# A nanobody against a pilus assembly protein

A phenylalanine projects from a helix of the target, the only aromatic side chain in a site of aliphatic residues edged with charges. The target is a pilus assembly transmembrane protein from the Rhizobium/Agrobacterium group, possibly just one domain of it, and the binder is a 117-residue nanobody. All structures and binding effects described here come from computation, and none from experiment.

Target sequence: MTPSFSAKMPRPNAPETIDLEFAVENALAIAEDIDGPDVFVTADGPKIVLSGWLATEEEIDRAGKIAATICGIARVDNQIVRG

Starting nanobody: QVQLQESGGGLVQPGGSLRLSCAASGSISDSDVVGWYRQAPGKQREPVAISLNPDETLYAEPVKGRFTISRDNAQNKVYLQMNSLKPEDTAVYYCWLFDIETNVVSWGQGTQVTVSS

Predicted structure:
């Protein structure tokens, strides 16, 4: 929903805040140099969908692994493309 | 939902150290994600340190080598050891915990850290 590198995080009690998205967005924002221009984290029911683009396959894989560590590998749909 | 309460903030000289504590009202599981973020006046809040599990941690570039996040499951606490503090570290620091079983984030109220020359 909100890009992790440019997004202002809402307060925890805001109705539009999705706690799973918050956890994953924080981890991706901080992890190494994954901070490409456009990575998006969206909760889709029990799943986390990663989308947008990163420069390398290594960064894409790293983003997926971080999300999987937080919410479980079966819940991650890594749709980030190389760009 | 676990409730969190930070402590340990204060005024410190540049080069000094502080240890922040975050007391949880319930058990902290190894599968929980715990972290700290900070917000300085007039700036967006930014993540500082995240413990994905007891063995994996992430640190924001400005604090690498100076800050250490840790857990004490026996006491239901999370810590942030802050060394070699700089004026740029001045902010309100918040702890948070993500419970994978409930998909709920718990937030602390924040503790002020001021580093003044």
């Amino acid at each position: 929903m909100t890009p992790s590198f440019s997004a202002k995080m809402p307060r925890p009690n805001a109705p539009e805040t999705i706690d799973l998205e918050f956890a994953v967005e924080n981890a991706l924002a901080i992890a190494e140099d994954i901070d490409g221009p456009d990575v998006f984290v969206t909760a889709d029911g029990p799943k986390i969908v990663l989308s947008g683009w990163l420069a390398t396959e290594e960064e894409i894989d790293r983003a997926g692994k971080i999300a999987a560590t937080i919410c479980g590998i079966a819940r991650v749909d890594n749709q980030i493309v190389r760009g | 939902q676990v409730q969190l309460q930070e402590s340990g903030g204060g005024l410190v000289q540049p080069g000094g150290s502080l240890r922040l504590s975050c007391a949880a009202s319930g058990s902290i599981s190894d599968s929980d994600v715990v972290g700290w973020y900070r917000q300085a006046p007039g700036k967006q809040r930014e993540p500082v340190a995240i413990s994905l599990n007891p063995d994996e941690t992430l640190y924001a570039e400005p604090v690498k080598g100076r800050f250490t996040i840790s857990r004490d499951n026996a006491q239901n606490k999370v810590y942030l050891q802050m060394n070699s503090l700089k004026p740029e570290d001045t902010a309100v620091y918040y702890c948070w915990l993500f419970d994978i079983e409930t998909n709920v984030v718990s937030w602390g109220q924040g503790t002020q850290v001021t580093v003044s020359s």

Numbering runs sequentially along each chain, without an antibody scheme. The phenylalanine, target F22, shares its helix with D19, L20, A23, N26, A27 and I30, while a second helix supplies R62, I66, T69 and I70. The nanobody's CDR3 covers the region around F22, and CDR2 lies over I30 and I70. Each mutant alters the nanobody and is compared with its parent, the best design up to that point.

## N to S at position 103, V to R at position 104

In CDR3, N103 grazes target D19, L20 and R75, and V104 grazes D19. The mutant is expected to make little difference, so the parent stays. S103 hydrogen-bonds to target R75 and framework W107 reaches target P10, but R104 finds no stable partner. These small additions apparently count for little.

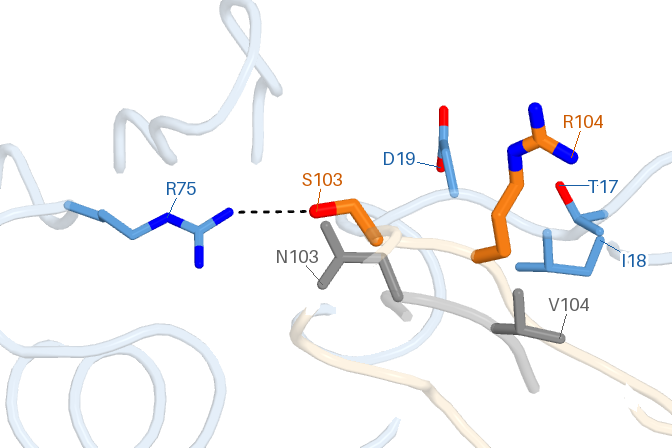
N to S at 103 and V to R at 104 near target D19 and R75, with old side chains gray, new ones orange and target residues blue. The close-ups each come from a single predicted structure, whose polar contacts are dashed; the text follows the consensus of the predictions, so the two can differ.

## L to V at position 52, N to Q at position 53, L to G at position 58

All three lie in CDR2. L52 rests on target T69 and I70, N53 brushes T69, and L58 covers target A27 and I30. The mutations are expected to hurt badly, and no reliable complex emerges. Shortening one leucine and removing the other probably strips away hydrophobic cover.

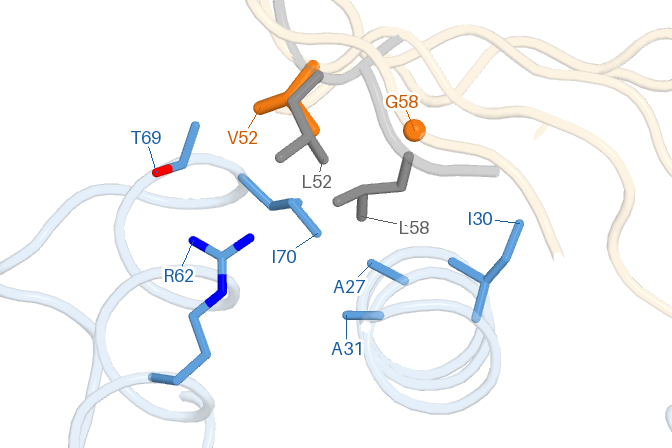
L to V at 52 and L to G at 58, overlaid on the parent's pose near target I30 and I70.

## L to I at position 52, Y to L at position 59, W to Y at position 96

L52 meets target T69 and I70, Y59 skims target I30, and W96 of CDR3 lies against target F22, A23 and N26. This set is expected to hurt severely, leaving the binding geometry uncertain. Losing the broad tryptophan ring is a plausible cause, though it is not tested alone.

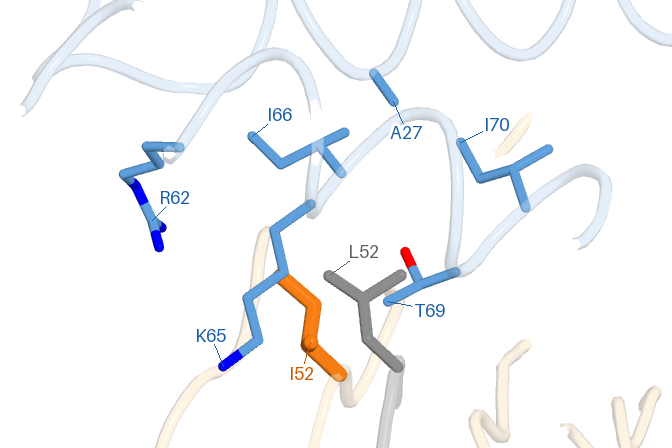
L to I at 52 near target I66, T69 and I70.

## I to F at position 50, L to R at position 58, F to L at position 98

I50 and L58 share target A27 and I30, with I50 also reaching N26. In CDR3, F98 contacts target L20, A23 and I70. Together the mutations are expected to hurt greatly, and the model cannot place the nanobody with confidence. A ring and a charge may both fit poorly on the aliphatic patch around I30.

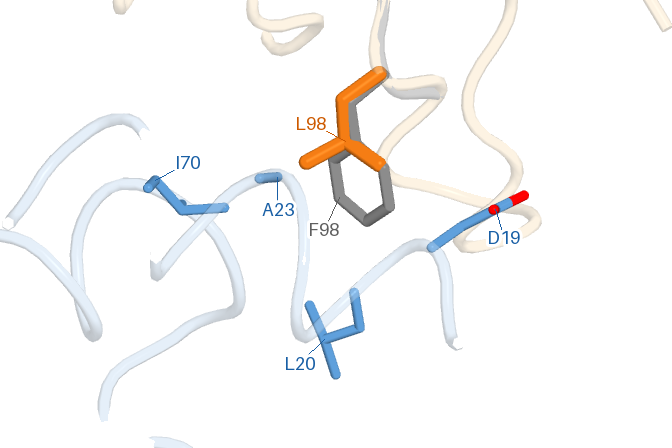
F to L at 98, overlaid on the parent's pose near target L20, A23 and I70.

## D to S at position 99, V to R at position 104, V to I at position 105

Within CDR3, D99 has no lasting contact and V104 grazes target D19. V105 lies against target D19 and F22 and hydrogen-bonds to D19 through its backbone. The combination is expected to help, and it becomes the parent.

R104 now forms a salt bridge with target D19 and leans on E16, which nanobody N103 also reaches. I105 keeps the valine's contacts, and S99 makes none. Charge pairing is a likely benefit, but the same arginine found no partner in the first mutant, so its neighbors seem to matter. Removing the negative D99 may help the loop approach this acidic edge.

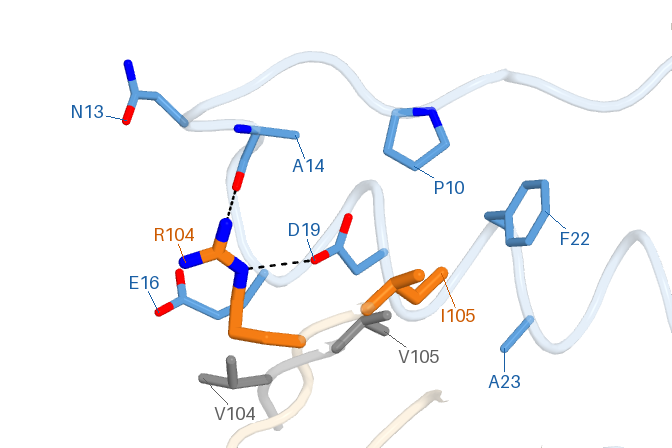
V to I at 105 and V to R at 104 near target E16, D19 and F22.

## F to L at position 98, N to S at position 103

F98 spans target D19, L20, A23 and I70, while N103 touches target E16. The pair is expected to help greatly, and both mutations are carried forward.

L98 confines itself to target L20, and S103 contacts E16 and L20. Smaller side chains may let CDR3 settle more comfortably, although the contacts alone do not explain so large a gain. Each mutation has appeared before in a mutant that brought no improvement, so neither can take sole credit.

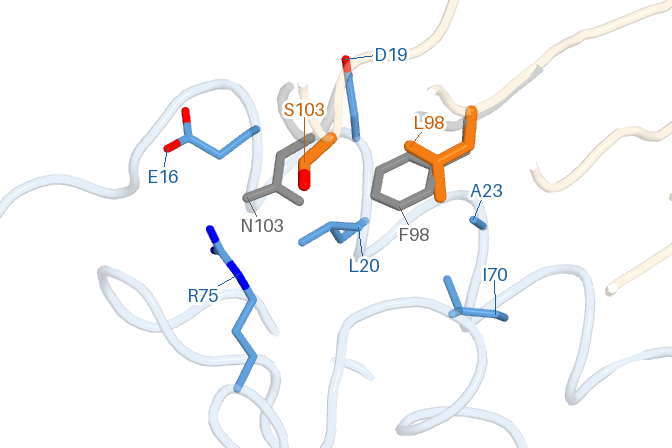
F to L at 98 and N to S at 103 near target E16, L20 and A23.

## V to T at position 33, I to R at position 100, I to H at position 105

V33 of CDR1 rests on target I70, and I100 has no steady contact in this parent. I105 holds target D19 and F22. These mutations are expected to help, giving a new parent.

T33 only skims I70, and R100 brushes the target from T69 to G72. H105 preserves the backbone hydrogen bond and both contacts, while framework Y37 gains target N26. A flat, polar ring may suit a place between an aspartate and a phenylalanine.

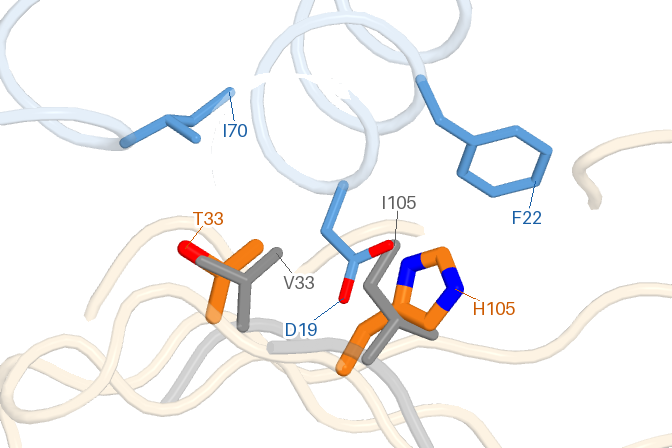
I to H at 105 and V to T at 33 near target D19, F22 and I70.

## S to Y at position 103, H to I at position 105

S103 sits against target E16 and L20, and H105 against D19 and F22. The mutant is expected to hurt and is set aside. Y103 trades E16 for target R75, I105 keeps the histidine's contacts, and R100 gains a hydrogen bond to the backbone of target T69. However, Y37 loses target N26 and R104 packs less closely against D19, suggesting a shift in the loop's seating.

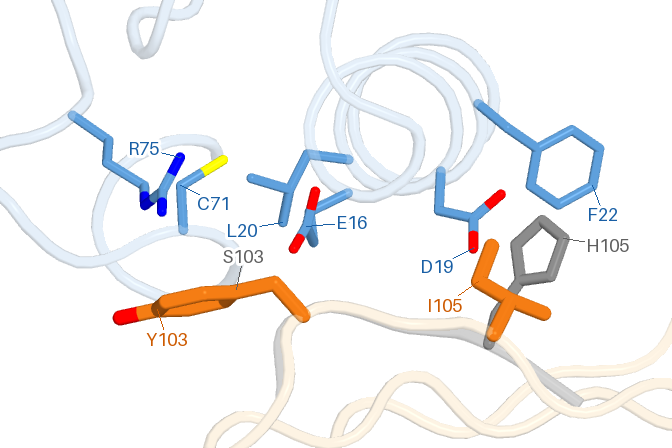
S to Y at 103 and H to I at 105 near target D19, L20, F22 and R75.

## E to Q at position 56, L to F at position 58, S to D at position 103

In this parent, E56 of CDR2 forms a salt bridge with target R62. L58 covers target A27, I30 and A31, and S103 meets E16 and L20. The expected effect is to hurt substantially. Q56 loses the bridge, F58 gives up A27, and D103 merely grazes E16 and R75, although L52 gains target T69. Breaking a charge pair while placing an acid near E16 probably contributes.

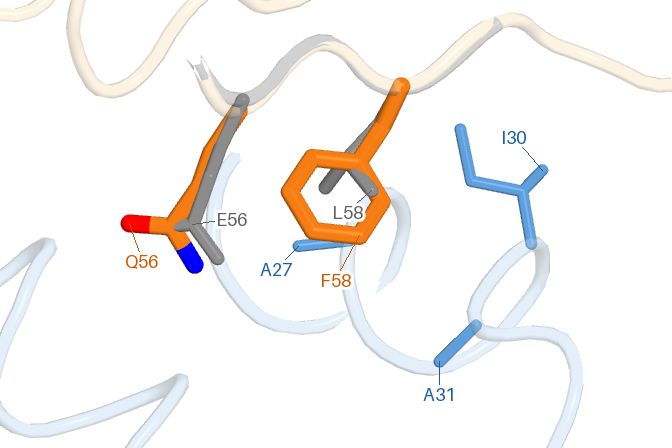
L to F at 58 and E to Q at 56 near target A27, I30 and A31, with the parent overlaid on the new pose.

## I to L at position 50, L to F at position 52, T to F at position 102

I50 contacts target N26, A27 and I30, L52 now lies on I66 and I70, and T102 of CDR3 skims target E16. The mutations are expected to hurt badly, with no dependable docking arrangement. Reshaping two neighboring CDR2 side chains may spoil their fit against the helices.

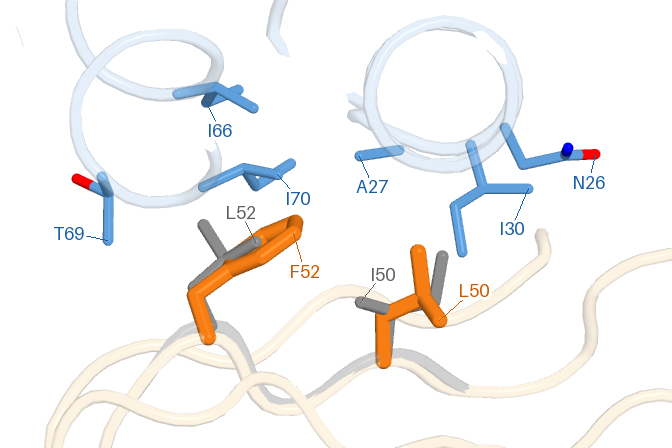
L to F at 52 and I to L at 50, overlaid on the parent's pose near target A27, I30 and I70.

## L to E at position 52, Y to D at position 59, H to F at position 105

L52 covers target I66 and I70, Y59 brushes I30, and H105 engages D19 and F22. This mutant is expected to hurt severely, and its placement is unresolved. Acids beside isoleucines would shed water without gaining a partner, a likely penalty that obscures any effect of F105.

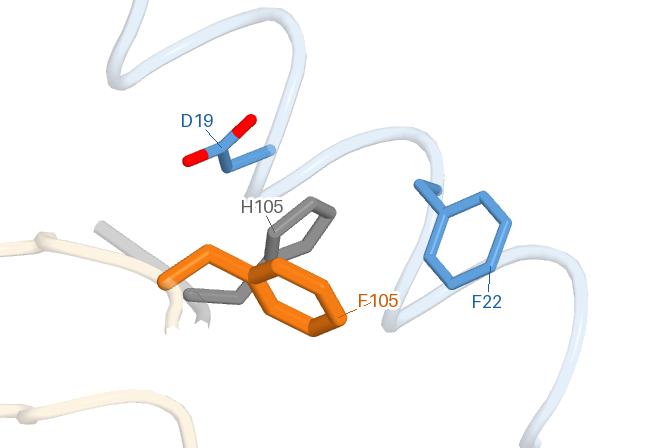
H to F at 105, overlaid on the parent's pose near target D19 and F22.

## T to Q at position 33, I to P at position 50, L to M at position 58

T33 grazes target I70, while I50 and L58 enclose target A27 and I30. The trio is expected to hurt greatly and yields no trustworthy complex. Proline lacks a backbone amide hydrogen and may distort the strand that presents position 50.

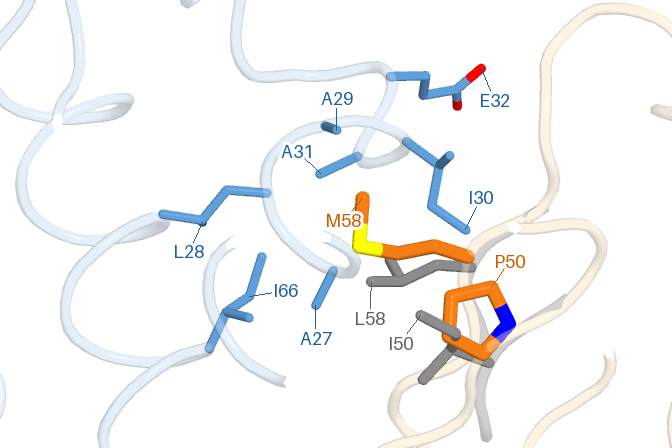
L to M at 58 and I to P at 50, overlaid on the parent's pose near target A27, I30 and A31.

## T to Y at position 33, L to Y at position 58, S to G at position 103

T33 lies at the edge of target I70, L58 on A27, I30 and A31, and S103 on E16 and L20. Changing them is expected to hurt badly, and the binding mode becomes uncertain. The tyrosines may crowd the helices, while glycine may loosen CDR3.

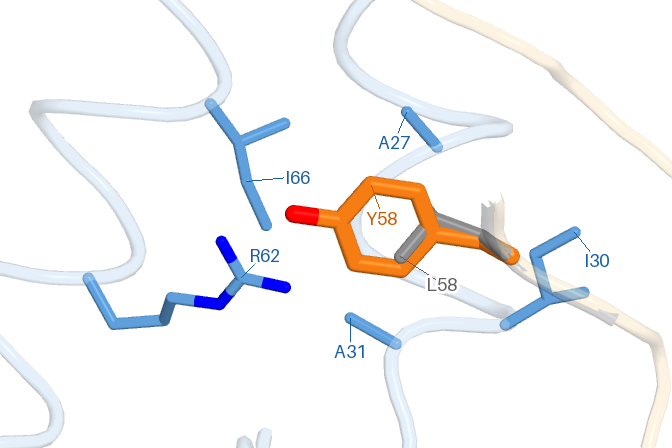
L to Y at 58, overlaid on the parent's pose near target A27, I30 and A31.

## L to Y at position 52, R to H at position 104

L52 touches target I66 and I70. R104 runs along target P15, E16 and D19, forming a salt bridge with D19. The pair is expected to hurt heavily, with no convincing orientation on the target. Tyrosine may be too bulky here, and the shorter, mostly neutral histidine is unlikely to sustain the bridge.

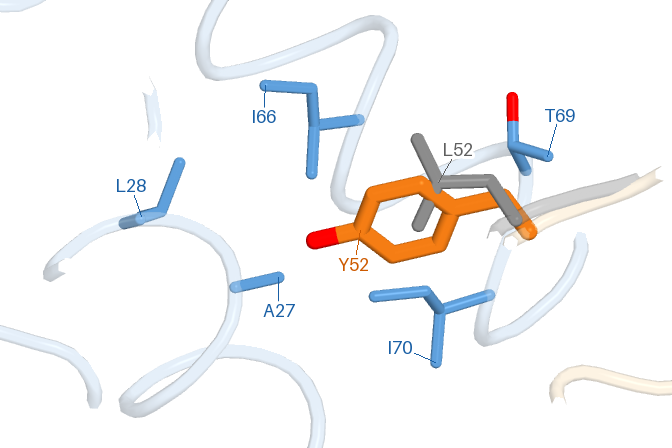
L to Y at 52, overlaid on the parent's pose near target I66, T69 and I70.

## R to Q at position 100, H to I at position 105

R100 skims target T69 through G72, and H105 contacts D19 and F22. The mutations are expected to hurt, so the parent is retained. Q100 brushes only T69 and I70, and I105 keeps the histidine's contacts. Y37 again loses target N26, as in the previous return to isoleucine, hinting that H105 helps seat the framework.

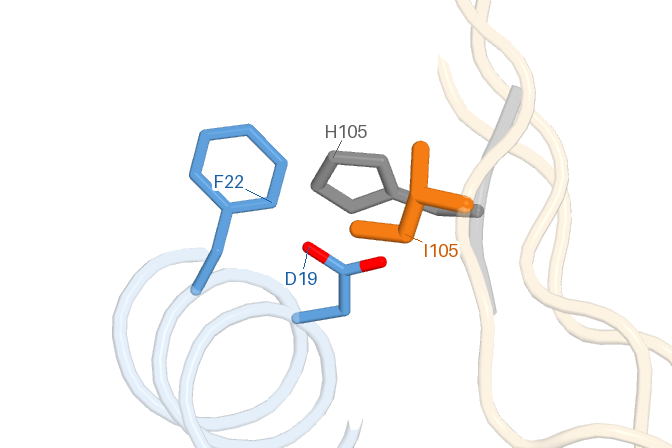
H to I at 105 near target D19 and F22.

## I to L at position 50, L to F at position 52, E to G at position 56

I50 meets target N26, A27 and I30, L52 meets I66 and I70, and E56 pairs with R62. This combination is expected to hurt considerably. L50 loses N26, F52 leaves both isoleucines for target T69, and G56 cannot form the salt bridge. CDR2 appears to lose both shape and charge complementarity.

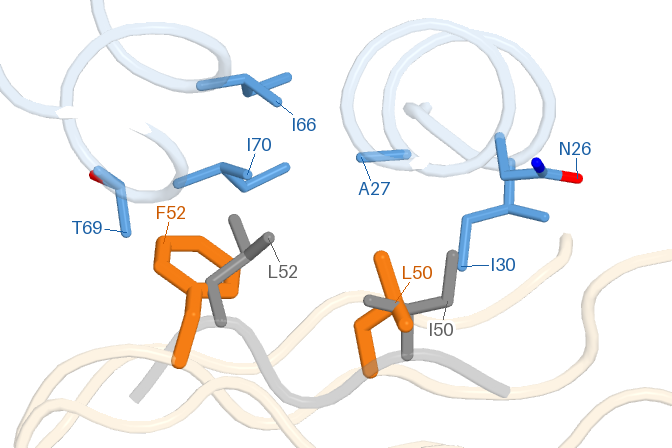
I to L at 50 and L to F at 52 near target N26, I30, T69 and I70.

## L to M at position 52, L to T at position 98

L52 rests on target I66 and I70, and L98 on L20. The mutant is expected to hurt badly. M52 retains both contacts, but T98 only grazes target L20 and A23, and R104 loses its packing along P15, E16 and D19. New contacts from R100 to target G72 and from S103 to R75 do not compensate. The short, polar threonine may leave CDR3 poorly supported.

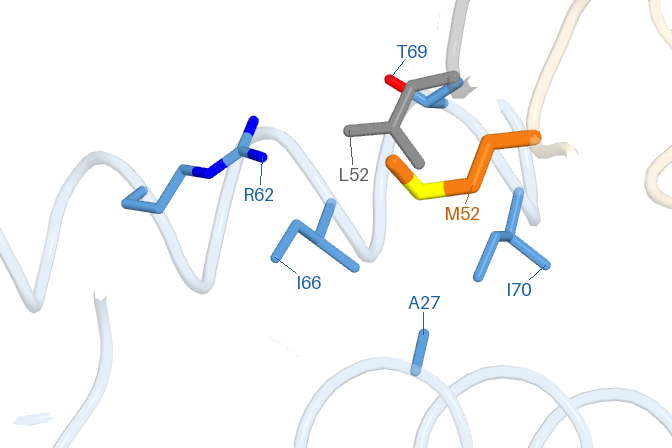
L to M at 52 near target I66 and I70.

## L to I at position 52, Y to F at position 59, R to S at position 100

L52 covers target I66 and I70, Y59 skims I30, and R100 brushes T69 through G72. The mutations are expected neither to help nor to hurt appreciably, and the parent stays. I52 keeps both isoleucines and adds target T69, F59 still skims I30, and S100 loses contact. N53 gains T69 and L58 gains I66. Isoleucine thus seems acceptable at 52, which points to the accompanying mutations in its earlier appearance.

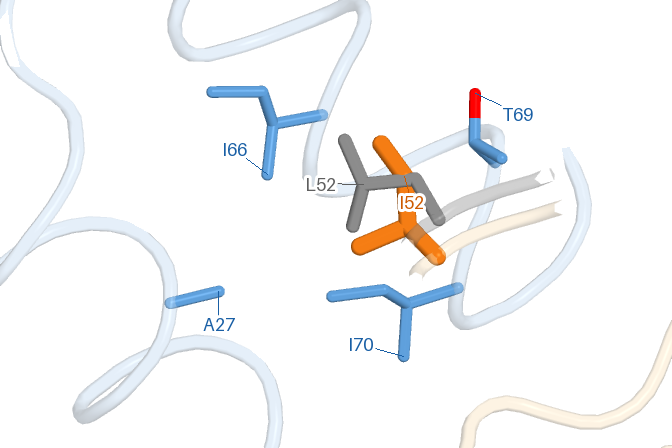
L to I at 52 near target I66, T69 and I70.

## L to I at position 98, R to K at position 104

L98 contacts target L20, and R104 lies along P15, E16 and D19, bridging to D19. Predicted binding is essentially unchanged, and neither mutation is kept. I98 reaches target D19, L20 and A23, and R100 settles on C71 and G72. K104 only grazes E16 and D19, and S103 loses E16. Broader hydrophobic contact may offset the lost salt bridge.

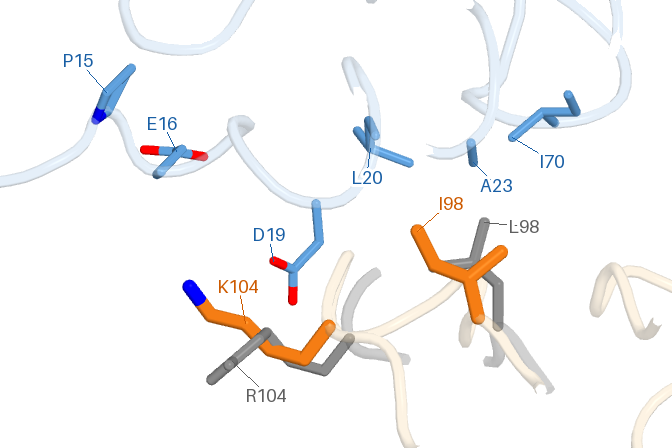
L to I at 98 and R to K at 104 near target E16, D19, L20 and A23.

## The final design

The best design is the parent that acquired T33, R100 and H105, having already inherited L98, S99, S103 and R104. It is predicted to bind far better than the start, through a confidently modelled interface.

Final nanobody: QVQLQESGGGLVQPGGSLRLSCAASGSISDSDTVGWYRQAPGKQREPVAISLNPDETLYAEPVKGRFTISRDNAQNKVYLQMNSLKPEDTAVYYCWLLSRETSRHSWGQGTQVTVSS

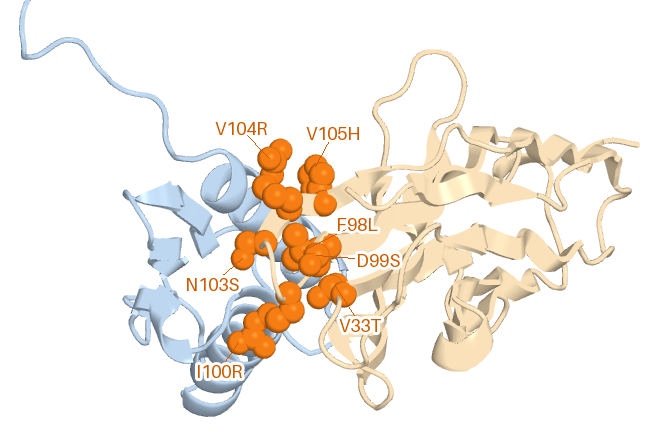
The final complex, with the target pale blue, the nanobody pale orange and side chains that differ from the start as orange spheres.

## What this target wants from a binder

The predictions favor aromatic company for target F22, supplied by nanobody Y37, W96, H105 and W107. Position 105 also hydrogen-bonds to target D19 through its backbone, and designs with histidine there fare better than those returning to isoleucine.

Around target A27, I30, I66 and I70, the predictions favor branched aliphatic side chains: isoleucine at 50, leucine or isoleucine at 52, and leucine at 58, with framework P47 alongside. Target L20 is best served by leucine or isoleucine at 98, with a small serine nearby at 103. At the rim, complementary charges pair R104 with target D19, E56 with target R62, and framework K64 with target E32. Position 100 appears more forgiving.

The predictions argue against rings, charges, proline or much shorter side chains in the aliphatic CDR2 cluster, and against threonine at 98, bulk or acid at 103, and loss of the charge at 56. Because every mutant combines several mutations, these preferences are inferences from patterns rather than isolated effects.